# Reading a minibinder interface on an L,D-transpeptidase

The surface this binder covers is mostly loops, with a few strand residues among them, and it mixes exposed aromatic rings, acidic side chains and open backbone. It belongs to an L,D-transpeptidase from Pseudonocardiaceae. The 67-residue minibinder meets it mainly through helix 1, helix 3 and a C-terminal tail.

Target sequence: MRVLLVLAAVLAASACGQTQAASPSVSGAPSVSPSPEALLPQPAPPRAPVNPCEIANGACVRLSTSESWLISNGAVSYGPVTSAFGMAGYETPTGRFQVLRKVRDEISYDFDNTPIPYAVYFTDYGIAFHQGDVAPASSHGCVHLAEDAAARFFDTLQPGAEVQILA

Starting binder: MPYYAFTPADRAIVERDYRLALRLGLPEYAEALAAARDTPAVHPVFRGFYREAFRRYPEEARHLSFV

Here is the predicted structure of the unmutated complex.
Amino acid sequence: MRVLLVLAAVLAASACGQTQAASPSVSGAPSVSPSPEALLPQPAPPRAPVNPCEIANGACVRLSTSESWLISNGAVSYGPVTSAFGMAGYETPTGRFQVLRKVRDEISYDFDNTPIPYAVYFTDYGIAFHQGDVAPASSHGCVHLAEDAAARFFDTLQPGAEVQILA
Amino acid sequence: MPYYAFTPADRAIVERDYRLALRLGLPEYAEALAAARDTPAVHPVFRGFYREAFRRYPEEARHLSFV
Repeated sequence: MRVLLVLAAVLAASACGQTQAASPSVSGAPSVSPSPEALLPQPAPPRAPVNPCEIANGACVRLSTSESWLISNGAVSYGPVTSAFGMAGYETPTGRFQVLRKVRDEISYDFDNTPIPYAVYFTDYGIAFHQGDVAPASSHGCVHLAEDAAARFFDTLQPGAEVQILA
Repeated sequence: MPYYAFTPADRAIVERDYRLALRLGLPEYAEALAAARDTPAVHPVFRGFYREAFRRYPEEARHLSFV
């Protein structure tokens, strides 16, 4: 249902134009100095982790501390991560190696068809990084990594990448 | 030399590799496994066997690995 009712009340009051005489323009804003934050001591960046190995790119393992790293351009790019290695009688070899091949869903036939996911082989006799139990003395020679570390090693390492295993 | 004492599971692994070495036509490794079983000398025999099996029969040996 329509019902109009208008009530306009416009009250305009007062344009008075007065031109003020131009004052001389004073540019009173000095060029500001550099930000005060730039003059304060900056916190030191975190120290990069020290590469324990001699390799510039690849995987570094230290058996004495049960630790592994990925190395890129001479610096630690990932790790340390806890790792496990061969028990007495099944010693993980020390020295310099290269990644030979990778198998994402590997099975060890010789060890009762044991699943060894994310296998990264670095010997021509069946020693690899893979996902496994990282408890001490849990390996028959391979380097065990927890799942997320094993996947990271698998995705990062390519055939020909260096592997250095320290005592 | 301290070595891990061979368990029934470890002996079963040596016996399995003995049979595999014969099946692959590598009787020298089968004999070496049998001679070195129950001793630490079996470890270099495993490594030698796996290396030769990979070299000669890469498809048959592709899943030979330690754990």

All structures and binding effects here are computed; none is measured. Each design is compared with the baseline, the best design up to that point. Residues numbered up to 67 are the binder's, and higher numbers are the target's.

## Around Arg101 and Asp110

We begin with Phe54→Tyr, Arg62→Lys and Ser65→His together. Phe54 rests against target Arg101, which also hydrogen-bonds to the backbone of Arg62. Ser65 hydrogen-bonds to Ser108 and touches Tyr121 and Gly126. Checked in silico, the trio looks like a binding downgrade. No reliable pose emerges. Histidine may crowd the serine's site, but the mutations cannot be separated.

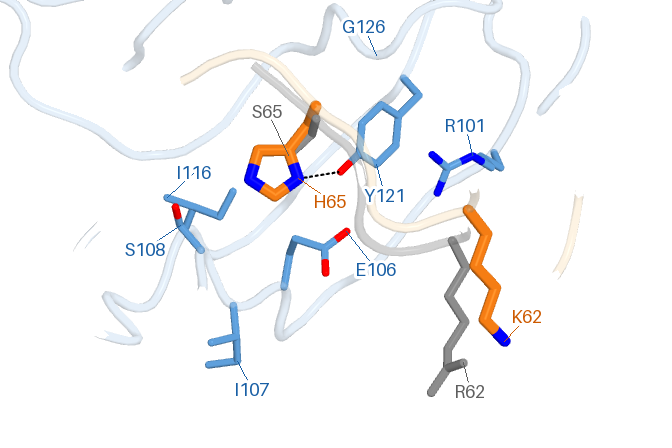
Ser65→His and Arg62→Lys near target Arg101, Ser108 and Tyr121, with old side chains gray, new ones orange and target residues blue. Each close-up shows one of several predicted models, with close polar atoms joined by dashes; the text goes by what most predictions agree on, which may be fewer bonds.

Asp17→Tyr replaces a helix 1 carboxylate that sits near the like charge of target Asp110. What happens to predicted binding is that it drops sharply. The complex has no dependable placement, so any relief of repulsion evidently fails to compensate, perhaps because the ring is bulky.

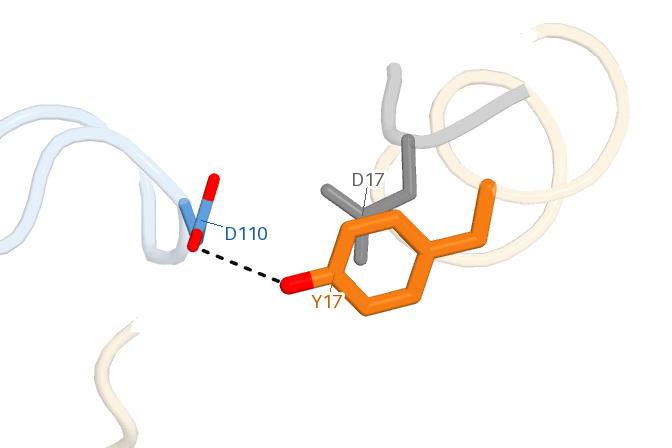
Asp17→Tyr beside target Asp110.

Phe54→Leu changes, by itself, the helix 3 ring that leans on Arg101. Modelled engagement of the target intensifies greatly, and this design becomes the baseline. Leu54 lies against Tyr125 instead, while binder His63 shifts its side-chain contact from Tyr109 to Ile107. The smaller, branched side chain probably lets the helix settle more comfortably.

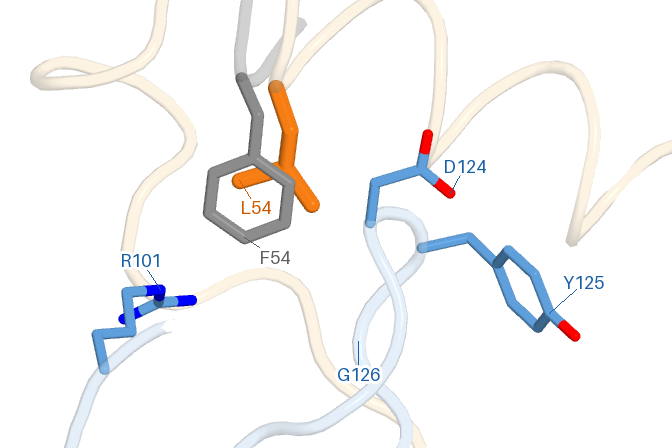
Phe54→Leu with target Arg101, Asp124, Tyr125 and Gly126.

## Helix 1 and the tail

Asp10→Val alters a residue that now hydrogen-bonds to target Tyr90. With valine in place, predicted binding is much weaker than the baseline's. Val10 only grazes Tyr90, binder Tyr4 leaves Ala88 and Gly89, and Leu54 leaves Tyr125. A side chain unable to hydrogen-bond here seems to unsettle distant contacts too.

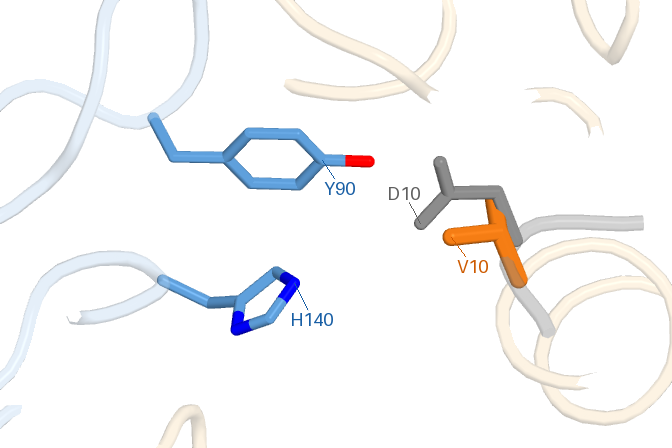
Asp10→Val near target Tyr90 and His140.

Ala12→Pro affects a helix 1 position with no lasting target contact. The computed verdict is a downgrade in binding. Proline makes no steady contact either, so the interface offers no explanation. Its missing amide hydrogen may disturb the helix.

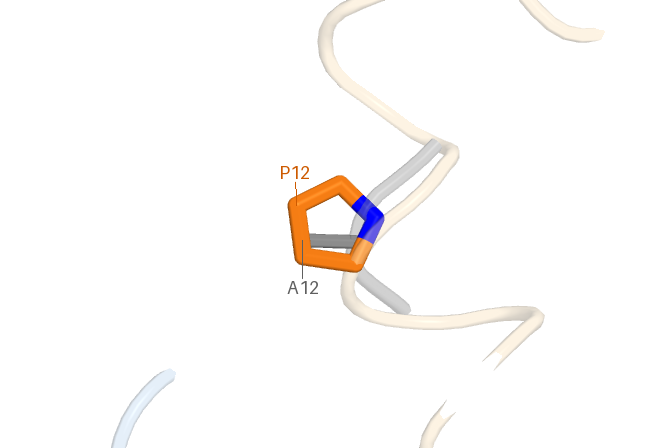
Ala12→Pro, with no target residue close enough to draw.

Asp17→Ala removes the charge beside Asp110 with a small side chain. Predicted binding goes down steeply, and the binder cannot be placed with confidence. Bulk alone therefore cannot explain the tyrosine result. In this baseline the aspartate may serve some purpose that its target contacts do not reveal.

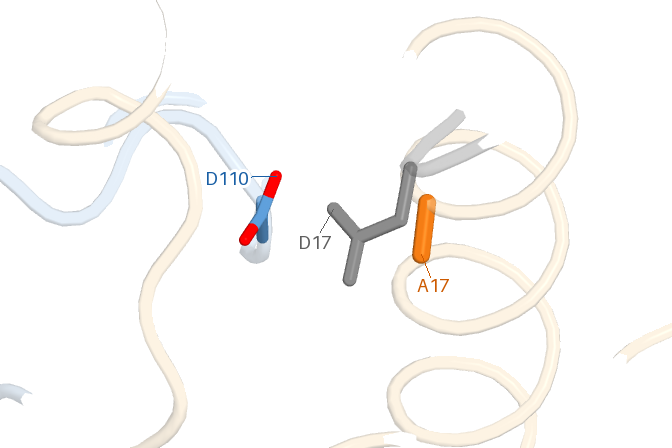
Asp17→Ala beside target Asp110.

Phe66→Ala trims a tail ring nestled among Tyr90, Phe111, Tyr125 and Ile127, at a residue whose backbone pairs with Gly126. Computed engagement wanes severely. No trustworthy pose remains. A methyl group cannot fill that hydrophobic space, which suggests that the ring anchors the tail.

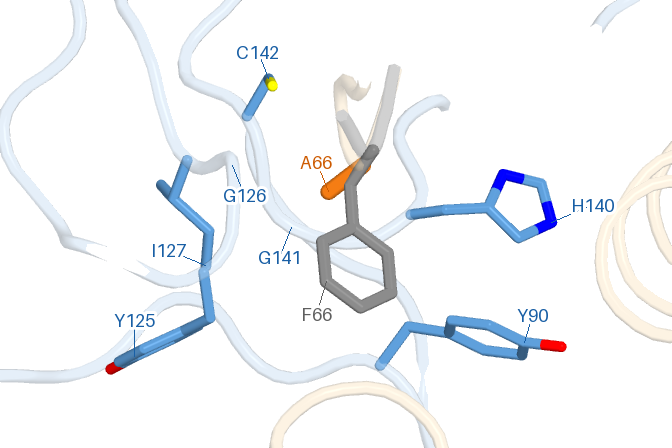
Phe66→Ala among target Tyr90, Tyr125, Ile127 and His140.

The next design combines Tyr3→Arg, Asp10→Ser and Ile13→Val. Tyr3 has no steady partner, Asp10 bonds to Tyr90, and Ile13 touches Phe111. With these in place, binding is predicted to be far weaker than the baseline's. Arg3 and Ser10 hold no steady contact, Val13 moves against Asp110, and binder Arg16 loses its salt bridge to Asp112. Given the valine result at position 10, losing Asp10 is a plausible cause, though it is not isolated.

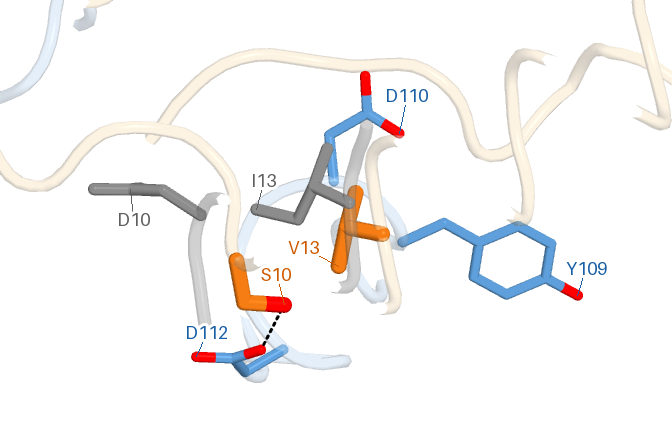
Ile13→Val and Asp10→Ser with target Tyr109, Asp110 and Asp112, the old binder laid onto the new pose.

Arg16→Ile replaces a side chain that lies along Tyr109, hydrogen-bonds to the Asp110 backbone and pairs with Asp112. In silico, this looks like a major binding downgrade. The pose becomes uncertain. Isoleucine lacks the reach, hydrogen-bond donors and positive charge that likely suit this acidic loop.

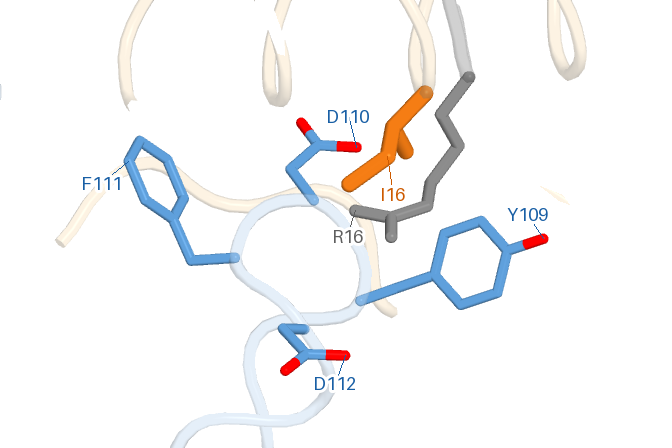
Arg16→Ile beside the target loop from Tyr109 to Asp112.

## The Tyr90 loop and the binder's N terminus

Now take Tyr3→Arg, Ala12→Pro and Phe46→Gln. The first two positions have no steady partners, while Phe46, in helix 3, presses against Tyr90. Predicted binding stays about where it was. Gln46 both touches and hydrogen-bonds to Tyr90, Asp10 gives up its own bond to that residue, Pro12 brushes Phe111, and Arg3 stays free. Since Pro12 alone is unfavorable, the other changes may offset it.

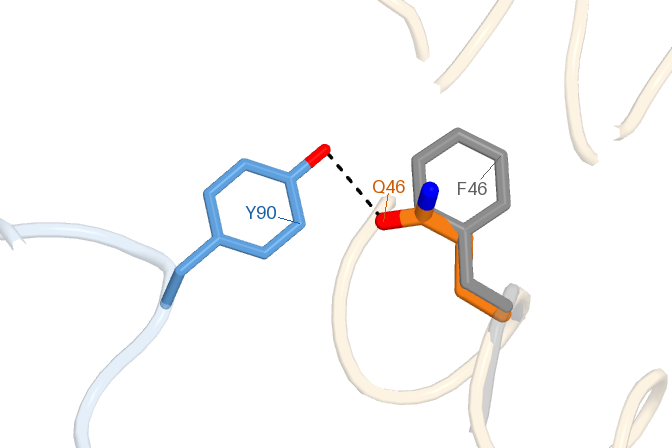
Phe46→Gln beside target Tyr90.

Another combination is Ile13→Val, Pro27→Glu and Phe46→Gln. Ile13 contacts Phe111, Phe46 contacts Tyr90, and Pro27, in helix 2, has no steady partner. Modelled engagement intensifies, and all three mutations enter the baseline. Val13 touches both Asp110 and Phe111, Gln46 hydrogen-bonds to Tyr90, and Glu27 makes no steady contact. Asp10 switches from Tyr90 to His140, and Arg16 loses its salt bridge. Giving Tyr90 and His140 separate polar partners may help, but no single mutation can take the credit.

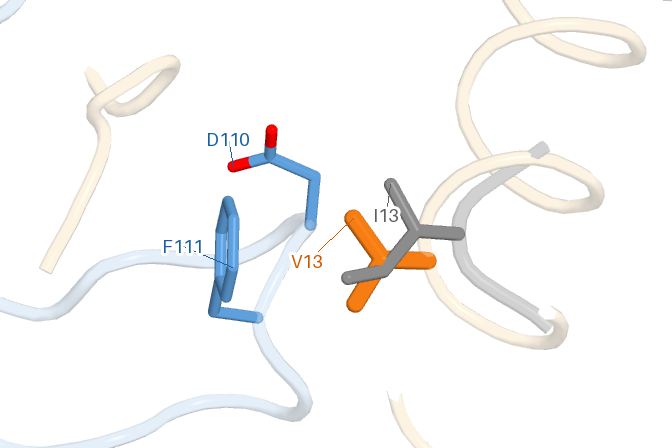
Ile13→Val against target Asp110 and Phe111.

Tyr3→Arg now appears alone, at a position that just skims Ala88. With arginine in place, predicted binding is about the same as the baseline's. Arg3 finds no steady partner, suggesting that this position contributes little.

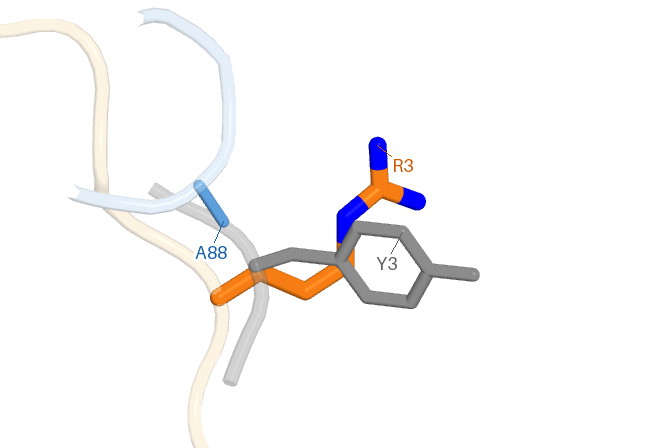
Tyr3→Arg near target Ala88.

Tyr4→Phe removes the hydroxyl from a ring lying against Met87, Ala88 and Tyr90. Checked computationally, it looks like a wash. Phe4 keeps none of those contacts steadily, so they appear dispensable.

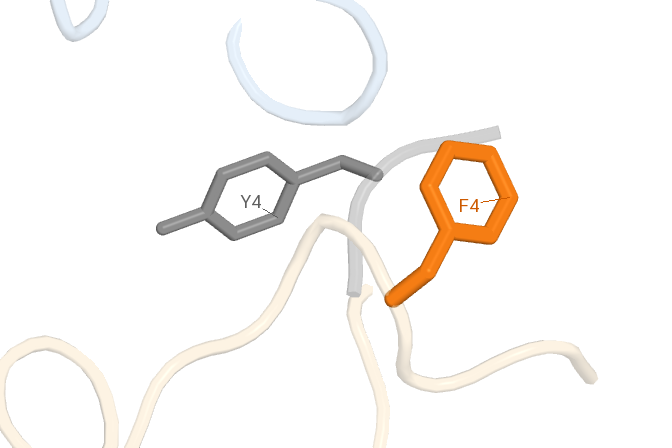
Tyr4→Phe, with the old binder laid onto the new pose and no target residue close enough to draw.

Gln46→Pro replaces the helix 3 amide that hydrogen-bonds to Tyr90. What happens to expected binding is that it plunges. No convincing pose is found. Phenylalanine is accommodated here without that bond, so distortion of the helix by proline is the likelier cause.

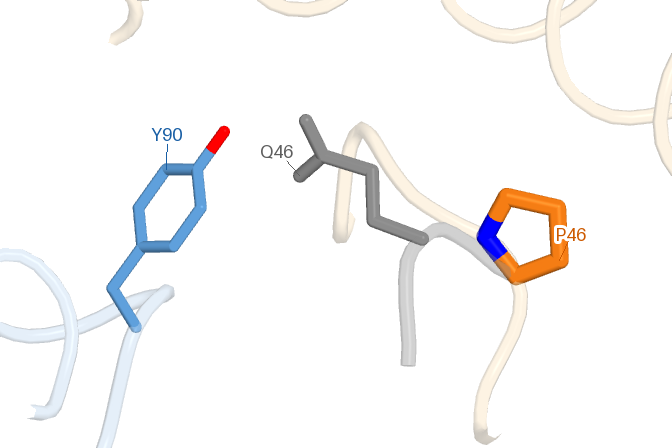
Gln46→Pro near target Tyr90, the variant laid onto the earlier design's pose.

Tyr4→Gln exchanges the ring beside Met87, Ala88 and Tyr90 for a polar chain. Predicted engagement persists essentially unchanged. Gln4 has no lasting contact, another sign that this residue is peripheral.

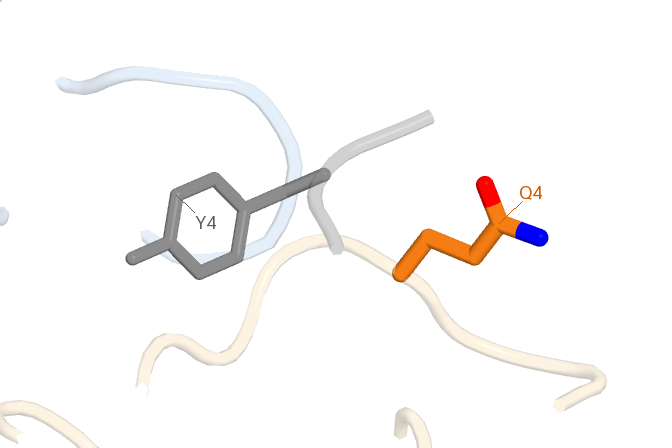
Tyr4→Gln, with the old binder laid onto the new pose and no target residue near enough to show.

Pro2→Arg, Tyr4→Leu and Arg47→Phe come together. Pro2 grazes Ala88, Tyr4 covers Met87, Ala88 and Tyr90, and Arg47 lies against Tyr125. With all three in place, modelled binding is much weaker than the baseline's. Arg2 has no steady partner, Leu4 keeps only Met87, and Phe47 still touches Tyr125. The tolerance seen at positions 3 and 4 points toward position 47, without proving it. Arginine there hydrogen-bonds to the Glu91 backbone in the starting design, which a phenyl ring cannot do.

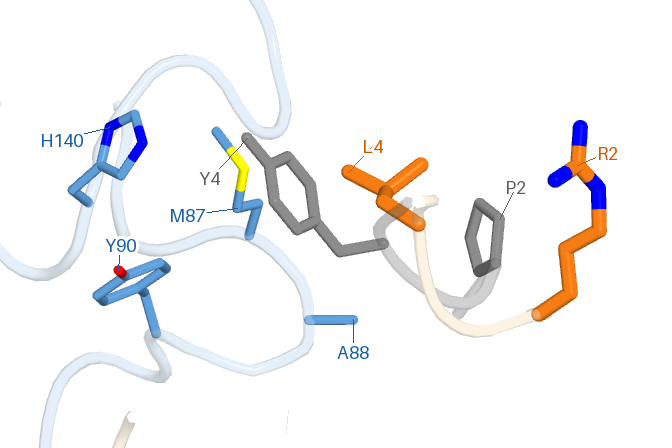
Tyr4→Leu and Pro2→Arg near target Met87, Ala88, Tyr90 and His140.

## Between Tyr125 and Asp110

Consider Arg47→Trp, Leu64→His and Ser65→Leu. Arg47 contacts Tyr125, Leu64 contacts Asp110, and Ser65 bonds to Ser108 while touching Tyr121 and Gly126. In silico, the set looks like a severe binding downgrade. It yields no reliable pose. Crowding at position 47 and loss of the serine hydroxyl are both plausible causes, and His64 may contribute.

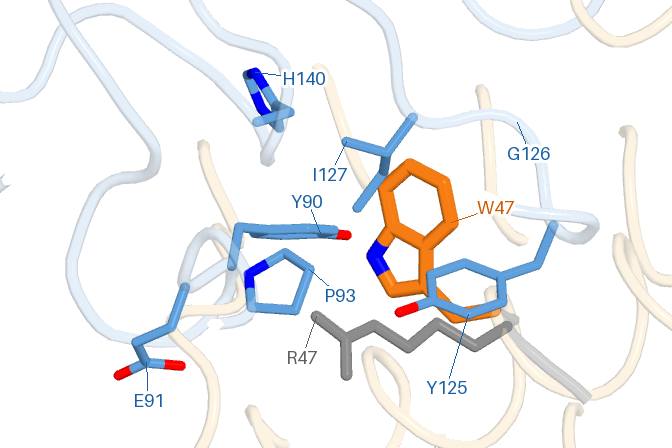
Arg47→Trp near target Tyr90, Glu91 and Tyr125, the variant laid onto the earlier design's pose.

Asp17→Ala returns, now in the baseline carrying Val13, Glu27 and Gln46, where the aspartate still sits near Asp110. Predicted binding goes up, and the mutation is kept. Ala17 only brushes Asp110, while binder Tyr50 gains close contact with that target residue. Relief of charge repulsion is a reasonable inference, but the same mutation was strongly unfavorable earlier. Its effect depends on the intervening changes, in a way the contacts do not explain.

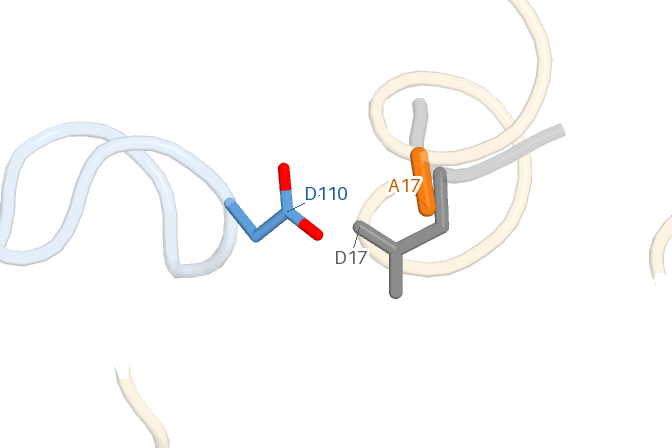
Asp17→Ala next to target Asp110.

Leu64→Lys places a positive charge where leucine lightly touches Arg101, Tyr109, Asp110 and Gly126. Computed engagement wanes markedly. Lys64 does form a salt bridge with Asp110, but Arg62 loses its backbone bond to Arg101, and His63 trades Ile107 for Tyr109. The new ion pair may not repay the cost of desolvating lysine and rearranging the tail.

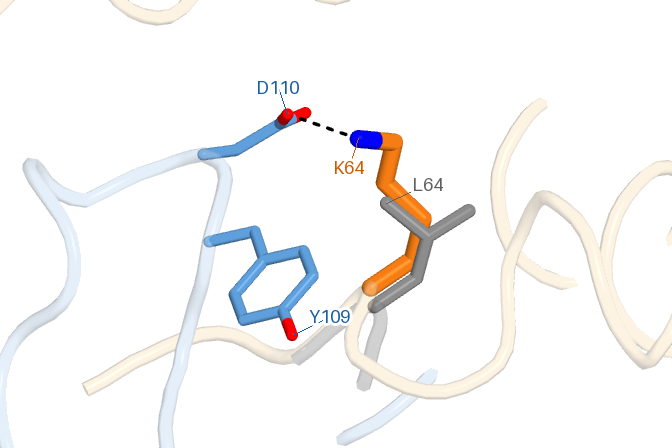
Leu64→Lys beside target Tyr109 and Asp110.

## What this target wants

The best design carries Ile13→Val, Asp17→Ala, Pro27→Glu, Phe46→Gln and Phe54→Leu. It is predicted to bind far better than the start, with a confidently modelled interface.

Its sequence: MPYYAFTPADRAVVERAYRLALRLGLEEYAEALAAARDTPAVHPVQRGFYREALRRYPEEARHLSFV

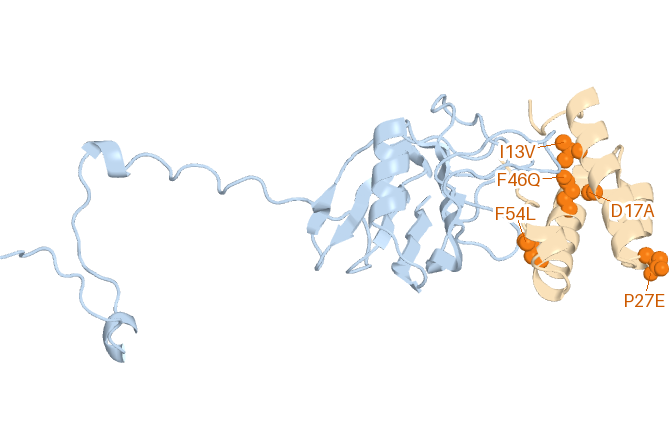
The whole final complex, with the target pale blue, the binder pale orange and side chains that differ from the start as orange spheres.

The predictions favor a tail that pairs with the target's backbone through His63, Phe66 and Val67, with a large hydrophobic ring at 66 among Tyr90, Phe111 and Ile127. They favor keeping Leu64 and the small hydroxyl of Ser65, although the serine is only changed in combinations.

On helix 3, they favor leucine over phenylalanine at 54, beside Tyr125. Gln46 offers Tyr90 a hydrogen bond, and Arg47 reaches the Glu91 backbone, though the evidence for both is partly from combined mutations. Binder His43, Tyr50 and Arg51 also make polar contacts but are untested.

On helix 1, they favor Asp10 near His140 and Arg16 along the acidic loop. Small, neutral Ala17 is favored only in the background containing Val13, Glu27 and Gln46. Positions 3 and 4 appear permissive.

The predictions argue against proline within the contacting helices, branched hydrophobic residues at 10 or 16, a shrunken side chain at 66, and lysine at 64, even though it forms a salt bridge.